# Side-chain swaps in a minibinder against a Flammeovirga DUF2384 protein

The target was a DUF2384 domain-containing protein from Flammeovirga.

Target sequence: MIIESEFKIRSRKKNVYSFEDIGIHWENDFDIVNIINESTAPITIVEYIIKLYNFSTKDYDKFFNIKYTTYKDRKNKNEKANHHILSNAIALKEIYDLGLSTFGDKDKFMHWLGKKNIAMGGTSPKDILHTDSGRNIVLETLHRIEYGMFA

Starting binder sequence: DKKEYDYLMIKALRKTFSPEELELLAEKNPRVKAMLKVVKEAGFTEEDKKEAQKFFEENREELNEVMRKEFKEIALEYYLSEDN

The predicted pose of the binder on its target:
Amino acid sequence: MIIESEFKIRSRKKNVYSFEDIGIHWENDFDIVNIINESTAPITIVEYIIKLYNFSTKDYDKFFNIKYTTYKDRKNKNEKANHHILSNAIALKEIYDLGLSTFGDKDKFMHWLGKKNIAMGGTSPKDILHTDSGRNIVLETLHRIEYGMFA
Amino acid sequence: DKKEYDYLMIKALRKTFSPEELELLAEKNPRVKAMLKVVKEAGFTEEDKKEAQKFFEENREELNEVMRKEFKEIALEYYLSEDN
């Protein structure tokens, strides 16, 4: 099951969501599909995800295959995210939103992300988030915690 | 009723947690320990398992909500604990 992600653009008056770093909007699954299919998101979606998870500059390469210096150059040129970057960013955002809902707050979710555990062969969820298979394992684990046997 | 519920909950927990993890859960969670004891002592036959599944299907909407909430509470207790 794909958890609908609410990507809010900050607005104080209009329920209009804005992101100075990303410049994209999605409120439903149709929006997500359109973003992936049309590659309309700016490259700053990378930095948005890095900041969201409190990742470091080395994680640009680890999660998006873009060195931080290359990212800065592409950002300055107002480049768009390619299909691979968009797919990874959306998957990581959906995991983040489900993790917050599941654990109740960011600190608890981040603690779990960094905790080595038996279910993941002695690694942490954070250690496997950079691969498609690892993200699927993390998402399935969160889904089982949130929904149990009924997912 | 309680017997079938406990069986279904333990079945769900066994899908998520290894035997080692479930033992740790039972040490810290009296409710898990009690459910494990019930399932072990009942000696669920294949007919008992079918009755538990039928019980679930007949009460699906209500049981989904109750069991999901309890399962989540149990799983979070394990994942948020500082056990090594």

All structures and binding outcomes described here were computed by a predictive model, and none was measured.

## The binder's fourth helix and the target's helical face

The first candidate carried the binder swaps Phe71Val and Tyr79Asp, and by the model it was far less likely to bind than the starting design. Phe71 had rested against target Arg144 and Gly148, and Tyr79 against target Phe103, Trp112 and Ile145. The candidate could not be placed reliably. A carboxylate probably suited that hydrophobic patch poorly, although the swaps were not separated. The starting design remained the template, the best design so far and the basis of the next candidate.

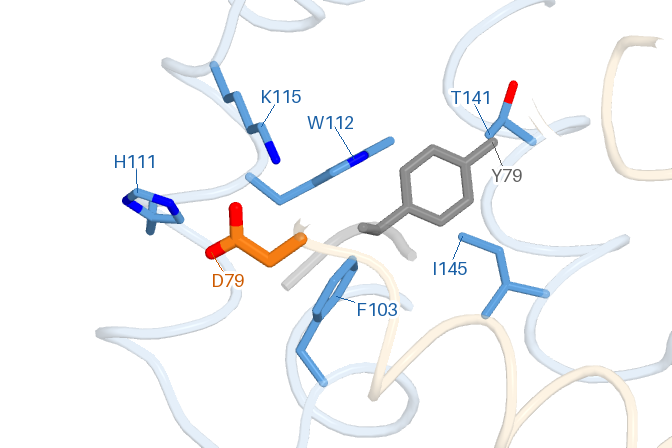
Tyr79Asp, laid onto the earlier pose near target Phe103, Trp112 and Ile145, with the old side chain gray, the new one orange and target residues blue. Only one of the repeated predictions is pictured each time, with dashes for its possible hydrogen bonds; only those that persist from model to model count as bonds in the text.

Leu76Tyr with Glu82Thr came out behind in the prediction. Binder Leu76 had fitted against target Thr102, Phe103 and Ile145, while Glu82, in the loop after the helix, had hydrogen-bonded to target His111. No dependable complex emerged, so either crowding by the tyrosine or loss of that bond could have been responsible.

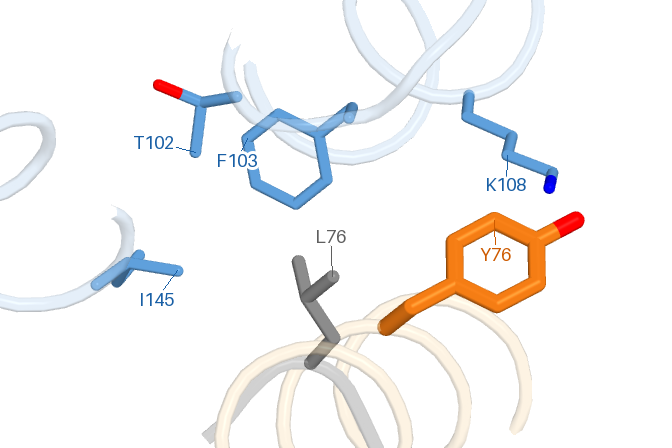
Leu76Tyr beside target Thr102, Phe103 and Ile145.

Predicted binding was also reduced by Glu20Ser, Ala75Val and Leu76Ala together, and the pose was uncertain. Binder Glu20, in the second helix, had only grazed target Ile118, whereas Ala75 and Leu76 had both met target Ile145. Enlarging one while shrinking the other may have spoiled a close hydrophobic fit.

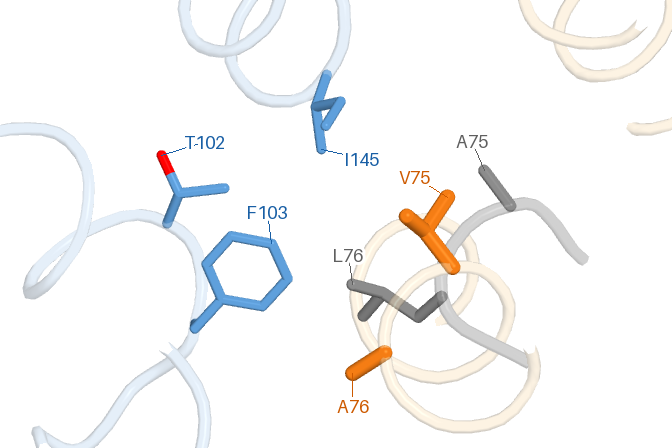
Leu76Ala and Ala75Val with target Thr102, Phe103 and Ile145.

Tyr79Gly, made alone, was predicted to be severely damaging and left no trustworthy pose. Glycine removed the ring that had covered target Phe103, Trp112 and Ile145, and it also tends to destabilize helices. Together with the aspartate result, this suggested that the patch needed a large, mostly nonpolar partner.

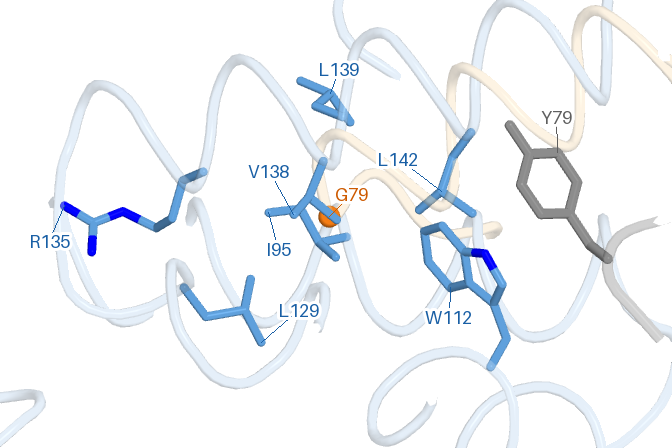
Tyr79Gly, laid onto the earlier pose, with target residues including Trp112, Val138 and Leu142.

The candidate with Glu20Thr and Lys72Arg was less likely to bind, by the model. Binder Lys72 had lain against target Thr102 and Ile145 and formed a salt bridge with target Glu146, while Glu20 had been marginal. Arginine kept the charge, but its broader head may have fitted less well. With paired swaps and no settled pose, the cause stayed open.

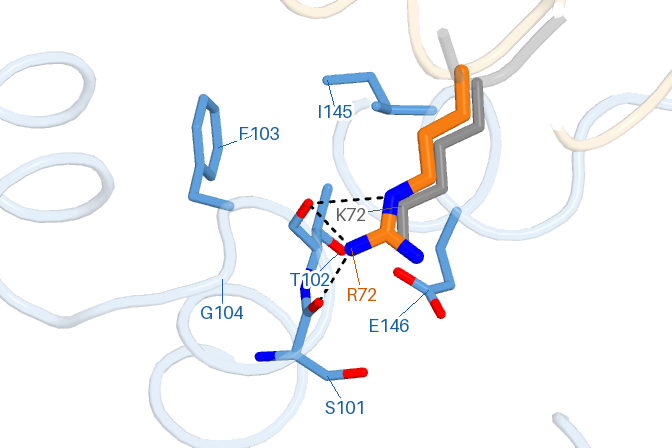
Lys72Arg near target Thr102, Ile145 and Glu146.

## The target's terminal loop and the helices around it

Phe56Tyr came out ahead in the prediction and became the template. In the binder's fourth helix, Phe56 had touched target Phe150, but Tyr56 lay against target Ile3. Binder Met67 moved from target Phe150 to Met149, which binder Phe71 also reached. The added hydroxyl may have favored a different arrangement of the target's ends, although no hydrogen bond appeared to explain the gain.

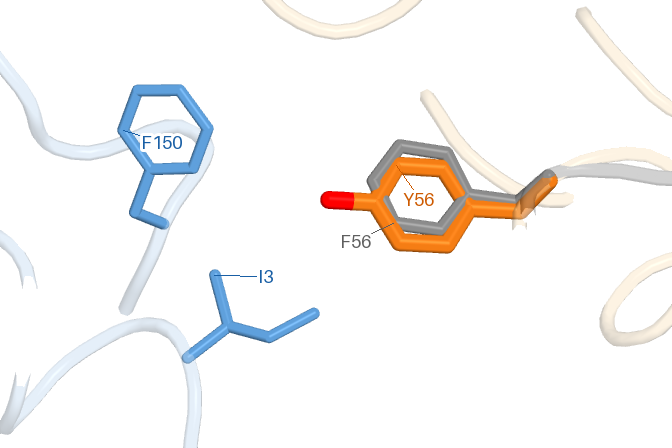
Phe56Tyr, with the old binder laid onto the new pose, beside target Ile3 and Phe150.

Lys15Ala, Ala42Ile and Phe71Leu were jointly predicted to be damaging. Binder Lys15, in the first helix, had hydrogen-bonded to the backbone of target Ala151, whereas alanine simply touched target Met149. Leu71 met target Phe150 in place of Gly148 and Met149, and position 42 stayed clear of the target. Binder Arg68 gained a bond to the backbone of target Glu146, which apparently did not offset the losses.

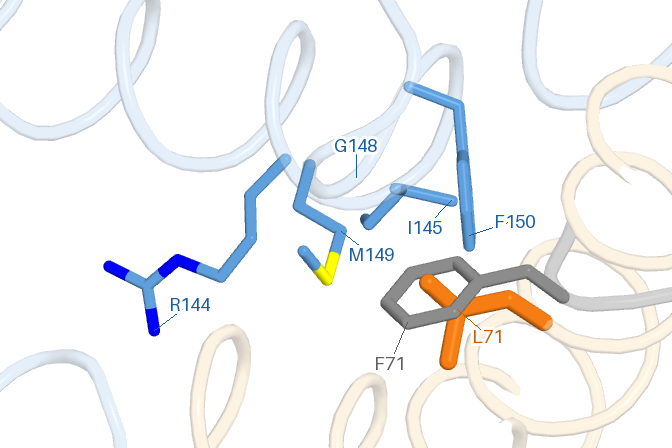
Phe71Leu among target Gly148, Met149 and Phe150.

Ala12Ser on its own reduced predicted binding. In the first helix, Ala12 had leaned on target Met149; the serine hydrogen-bonded to that residue's backbone and touched target Phe150. However, the pose moved, separating binder Asn64 from target Phe150 and binder Met67 from target Met149. In this setting, the new bond seemed to come at the expense of packing elsewhere.

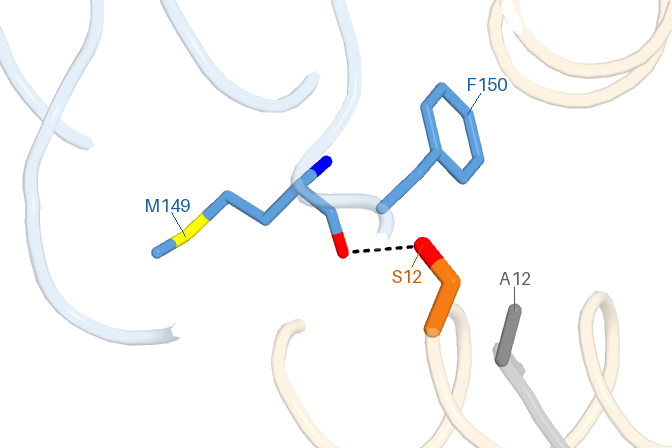
Ala12Ser with target Met149 and Phe150.

Arg60Leu with Phe71Val was predicted to be tolerated, with essentially no change, and the template was kept. Binder Arg60 had scarcely reached target Glu6, whereas Leu60 lay along target Lys8 and Arg10. Val71 retained only a glancing contact with target Gly148. The binder shifted and its first helix met target Phe7, so new contacts may have compensated for the missing ring.

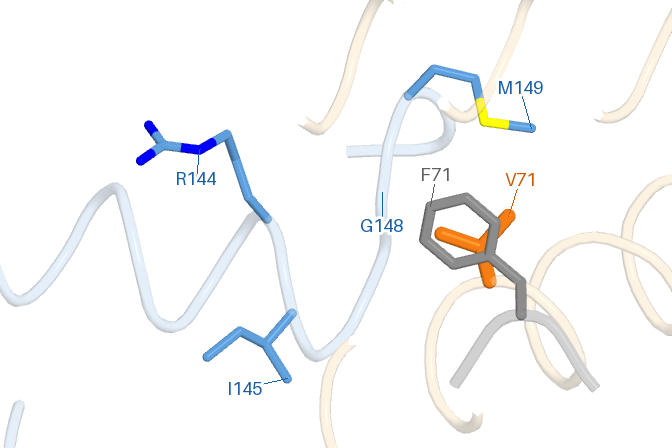
Phe71Val near target Gly148 and Met149.

The single swap Met67Leu left the candidate behind the template in the prediction. The binder's side chain turned from target Met149 to Phe150, the pose shifted, and binder Phe71 also lost Met149. The branched, less flexible leucine may have been hard to accommodate among the neighbors it then had.

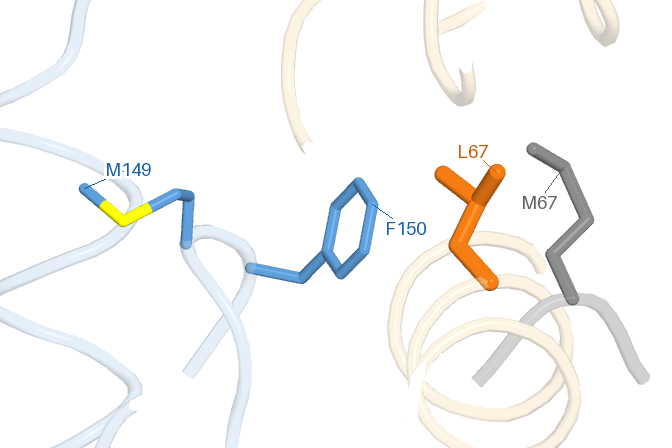
Met67Leu beside target Met149 and Phe150.

With Phe71Leu, Ser81Thr and Glu82Leu, predicted binding fell sharply. Binder Phe71 had covered target Gly148 and Met149, the backbone of Ser81 had hydrogen-bonded to target Lys115, and Glu82 had brushed the same lysine. The model found no convincing arrangement. Disturbing two separate regions may have been costly, but no individual swap could be blamed.

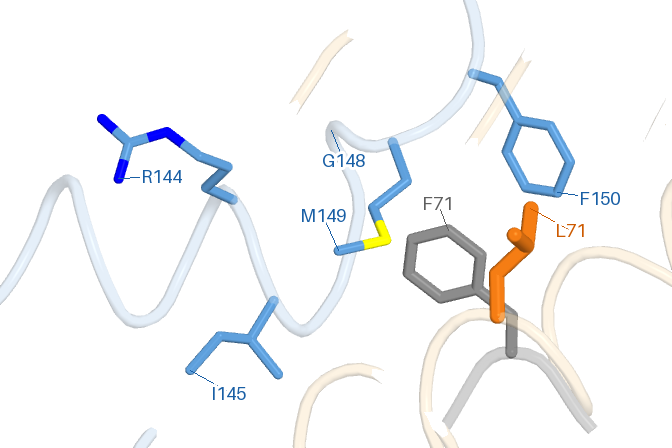
Phe71Leu with target Arg144, Gly148 and Met149.

Asn64Lys with Phe71His was predicted to be advantageous, and both swaps passed into the template. Binder Asn64 had contacted target Phe150; the longer lysine kept that contact and hydrogen-bonded to the backbone of target Ala151. His71 lay against target Gly148 and Phe150, while binder Lys11 and Lys15 settled against target Met149. A cation and a smaller, polar ring plausibly suited this loop's exposed backbone, though their contributions were not separated.

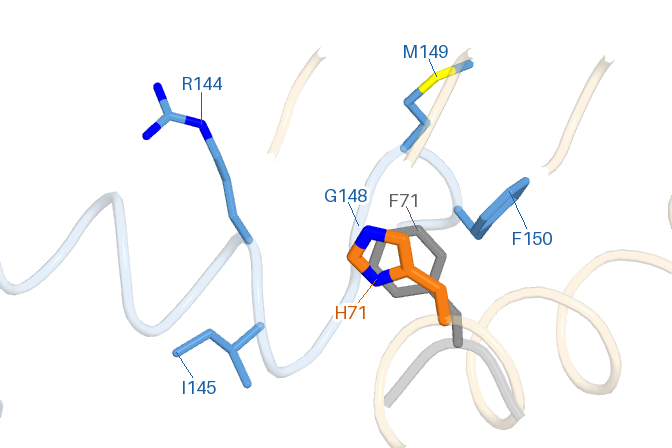
Phe71His among target Gly148, Met149 and Phe150.

The next candidate combined Ala12Ser, Ala34Glu and Met67Leu; it was more likely to bind, by the model, and became the template. Binder Ser12 kept alanine's contacts with target Met149 and Phe150 and added a hydrogen bond to the Met149 backbone. Leu67 stayed on target Phe150, and Glu34, in the third helix, lay away from the interface. Binder Leu8 also reached Phe150, and His71 bonded to the backbones of target Arg144 and Gly148. Ser12 and Leu67 had each reduced predicted binding alone, so their value probably depended on context, perhaps on Lys64 and His71 having repositioned the loop. A contribution from Glu34 could not be excluded.

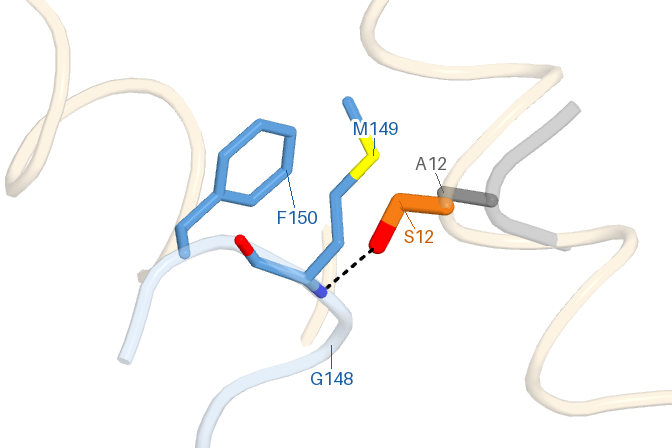
Ala12Ser beside target Gly148, Met149 and Phe150.

Lys11Ile with Lys15Glu came out far behind in the prediction. Both binder lysines had flanked target Met149. Ile11 lost that contact and Glu15 retained it, but the pose shifted, Ser12 lost its hydrogen bond and Leu8 left target Phe150. The lysines' long chains, or their charge near the end of the target chain, may have held the loop in place.

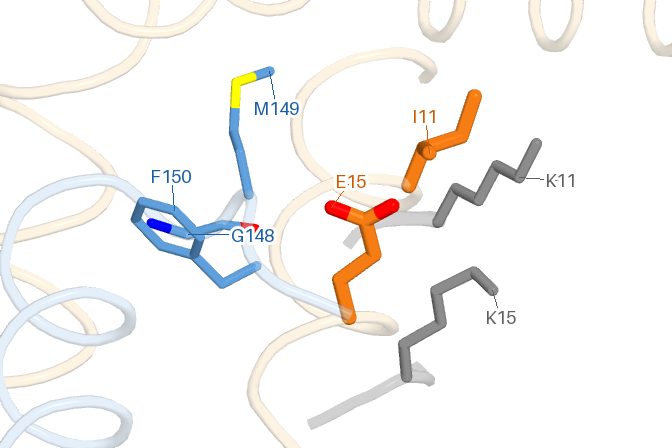
Lys15Glu and Lys11Ile, with the old binder laid onto the new pose, near target Met149 and Phe150.

## Along the length of the fourth helix

Ala75Tyr with Leu80Glu was predicted to be strongly damaging. Binder Tyr75 kept alanine's contact with target Ile145 and hydrogen-bonded to target Trp112, but Glu80 gave up leucine's contacts with target Phe103 and Lys108. The binder shifted, and its Lys64 and His71 lost their bonds to target Ala151 and Gly148, respectively. Added bulk at a tight site, lost hydrophobic cover, or both probably outweighed the new hydrogen bonds.

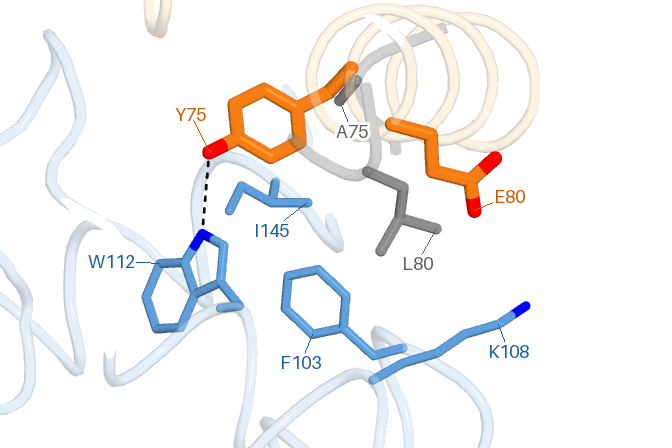
Ala75Tyr and Leu80Glu with target Phe103, Lys108, Trp112 and Ile145.

Lys64Arg left predicted binding about unchanged and was not carried forward. The binder's arginine still lay against target Phe150 but no longer touched or bonded to target Ala151. That bond therefore appeared dispensable when a long, positive side chain remained.

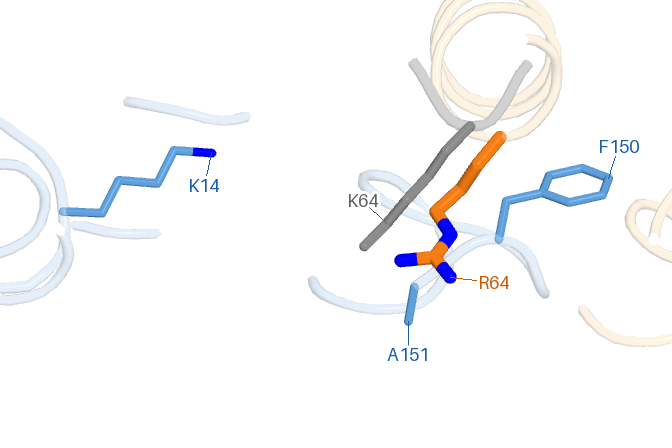
Lys64Arg near target Phe150 and Ala151.

Lys72Tyr made the candidate much less likely to bind, by the model. Binder Lys72 had supplied a salt bridge to target Glu146 and a hydrogen bond to the backbone of target Thr102, whereas tyrosine made no lasting contact. The pose moved, and binder Arg68 lost its own salt bridge to Glu146. Given the earlier arginine candidate, the site may have required lysine's slender shape as well as its charge.

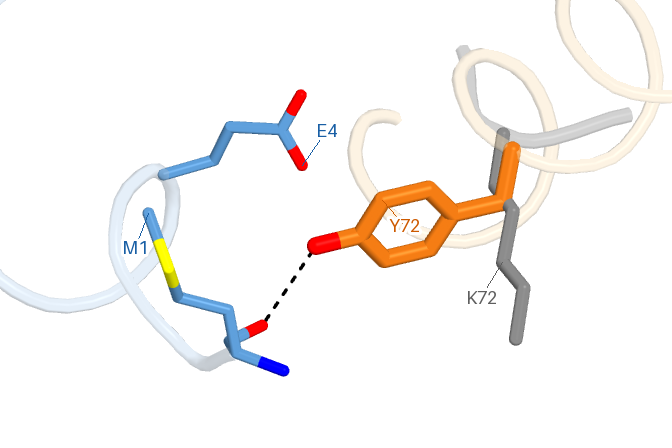
Lys72Tyr, with the old binder laid onto the new pose, shown with target Met1 and Glu4.

Lys64Arg, Ala75Arg and Asp83Asn together greatly reduced predicted binding, and no reliable pose remained. Arg64 had been tolerated alone, and binder Asp83 had only skimmed target Lys115. Suspicion thus fell mainly on the large, charged arginine replacing Ala75 against target Ile145, though that swap was not isolated.

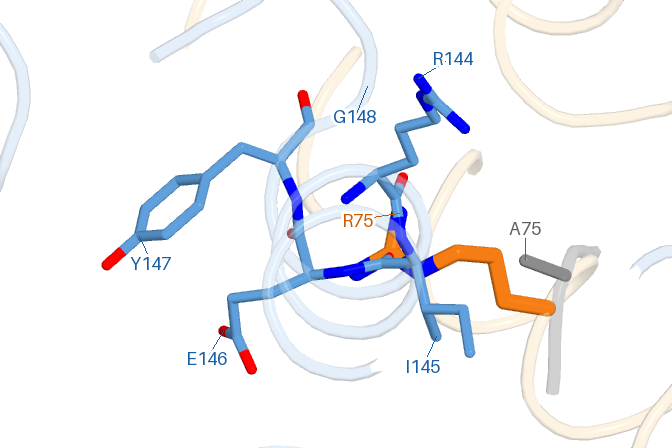
Ala75Arg, laid onto the earlier pose, beside target Arg144, Ile145 and Glu146.

## The resulting interface

The best design carried Ala12Ser, Ala34Glu, Phe56Tyr, Asn64Lys, Met67Leu and Phe71His. It came out far ahead of the starting design in the prediction, with a confidently modelled interface.

Final binder sequence: DKKEYDYLMIKSLRKTFSPEELELLAEKNPRVKEMLKVVKEAGFTEEDKKEAQKFYEENREELKEVLRKEHKEIALEYYLSEDN

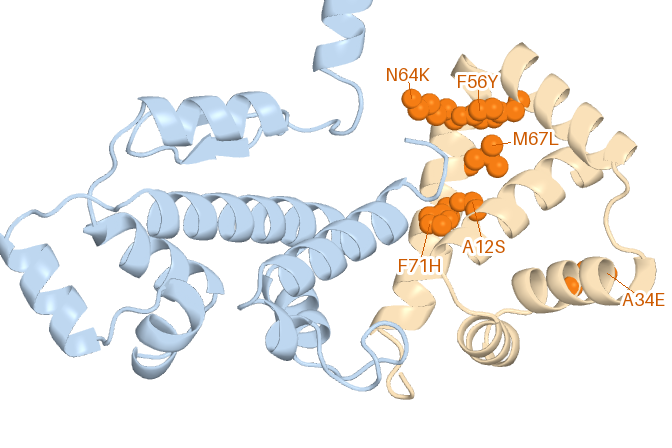
The final complex, with the target pale blue, the binder pale orange and side chains that differ from the start as orange spheres.

On the target's helical face, the predictions favored hydrophobic cover for Phe103, Trp112 and Ile145, supplied by binder Tyr79, Leu76 and Leu80 beside a small Ala75. They also favored positive partners for target Glu146, namely binder Lys72 and Arg68. The evidence was most direct for Tyr79 and Lys72, where single swaps were very costly.

At the target's terminal loop, the predictions favored enclosing Met149 and Phe150 with binder Leu8, Lys11, Lys15, Tyr56 and Leu67, while the small polar Ser12 and the His71 ring bonded to the target's backbone. Lysine and arginine served about equally at binder position 64. Ser12 and Leu67 were favored only in combination, alongside Glu34 and after Lys64 and His71 were in place.

The predictions argued against removing the ring at binder position 79, replacing Lys72 or the lysines at 11 and 15, enlarging Ala75, resizing Leu76 and placing acidic side chains on the hydrophobic patch, although several of these changes were tested only alongside other swaps.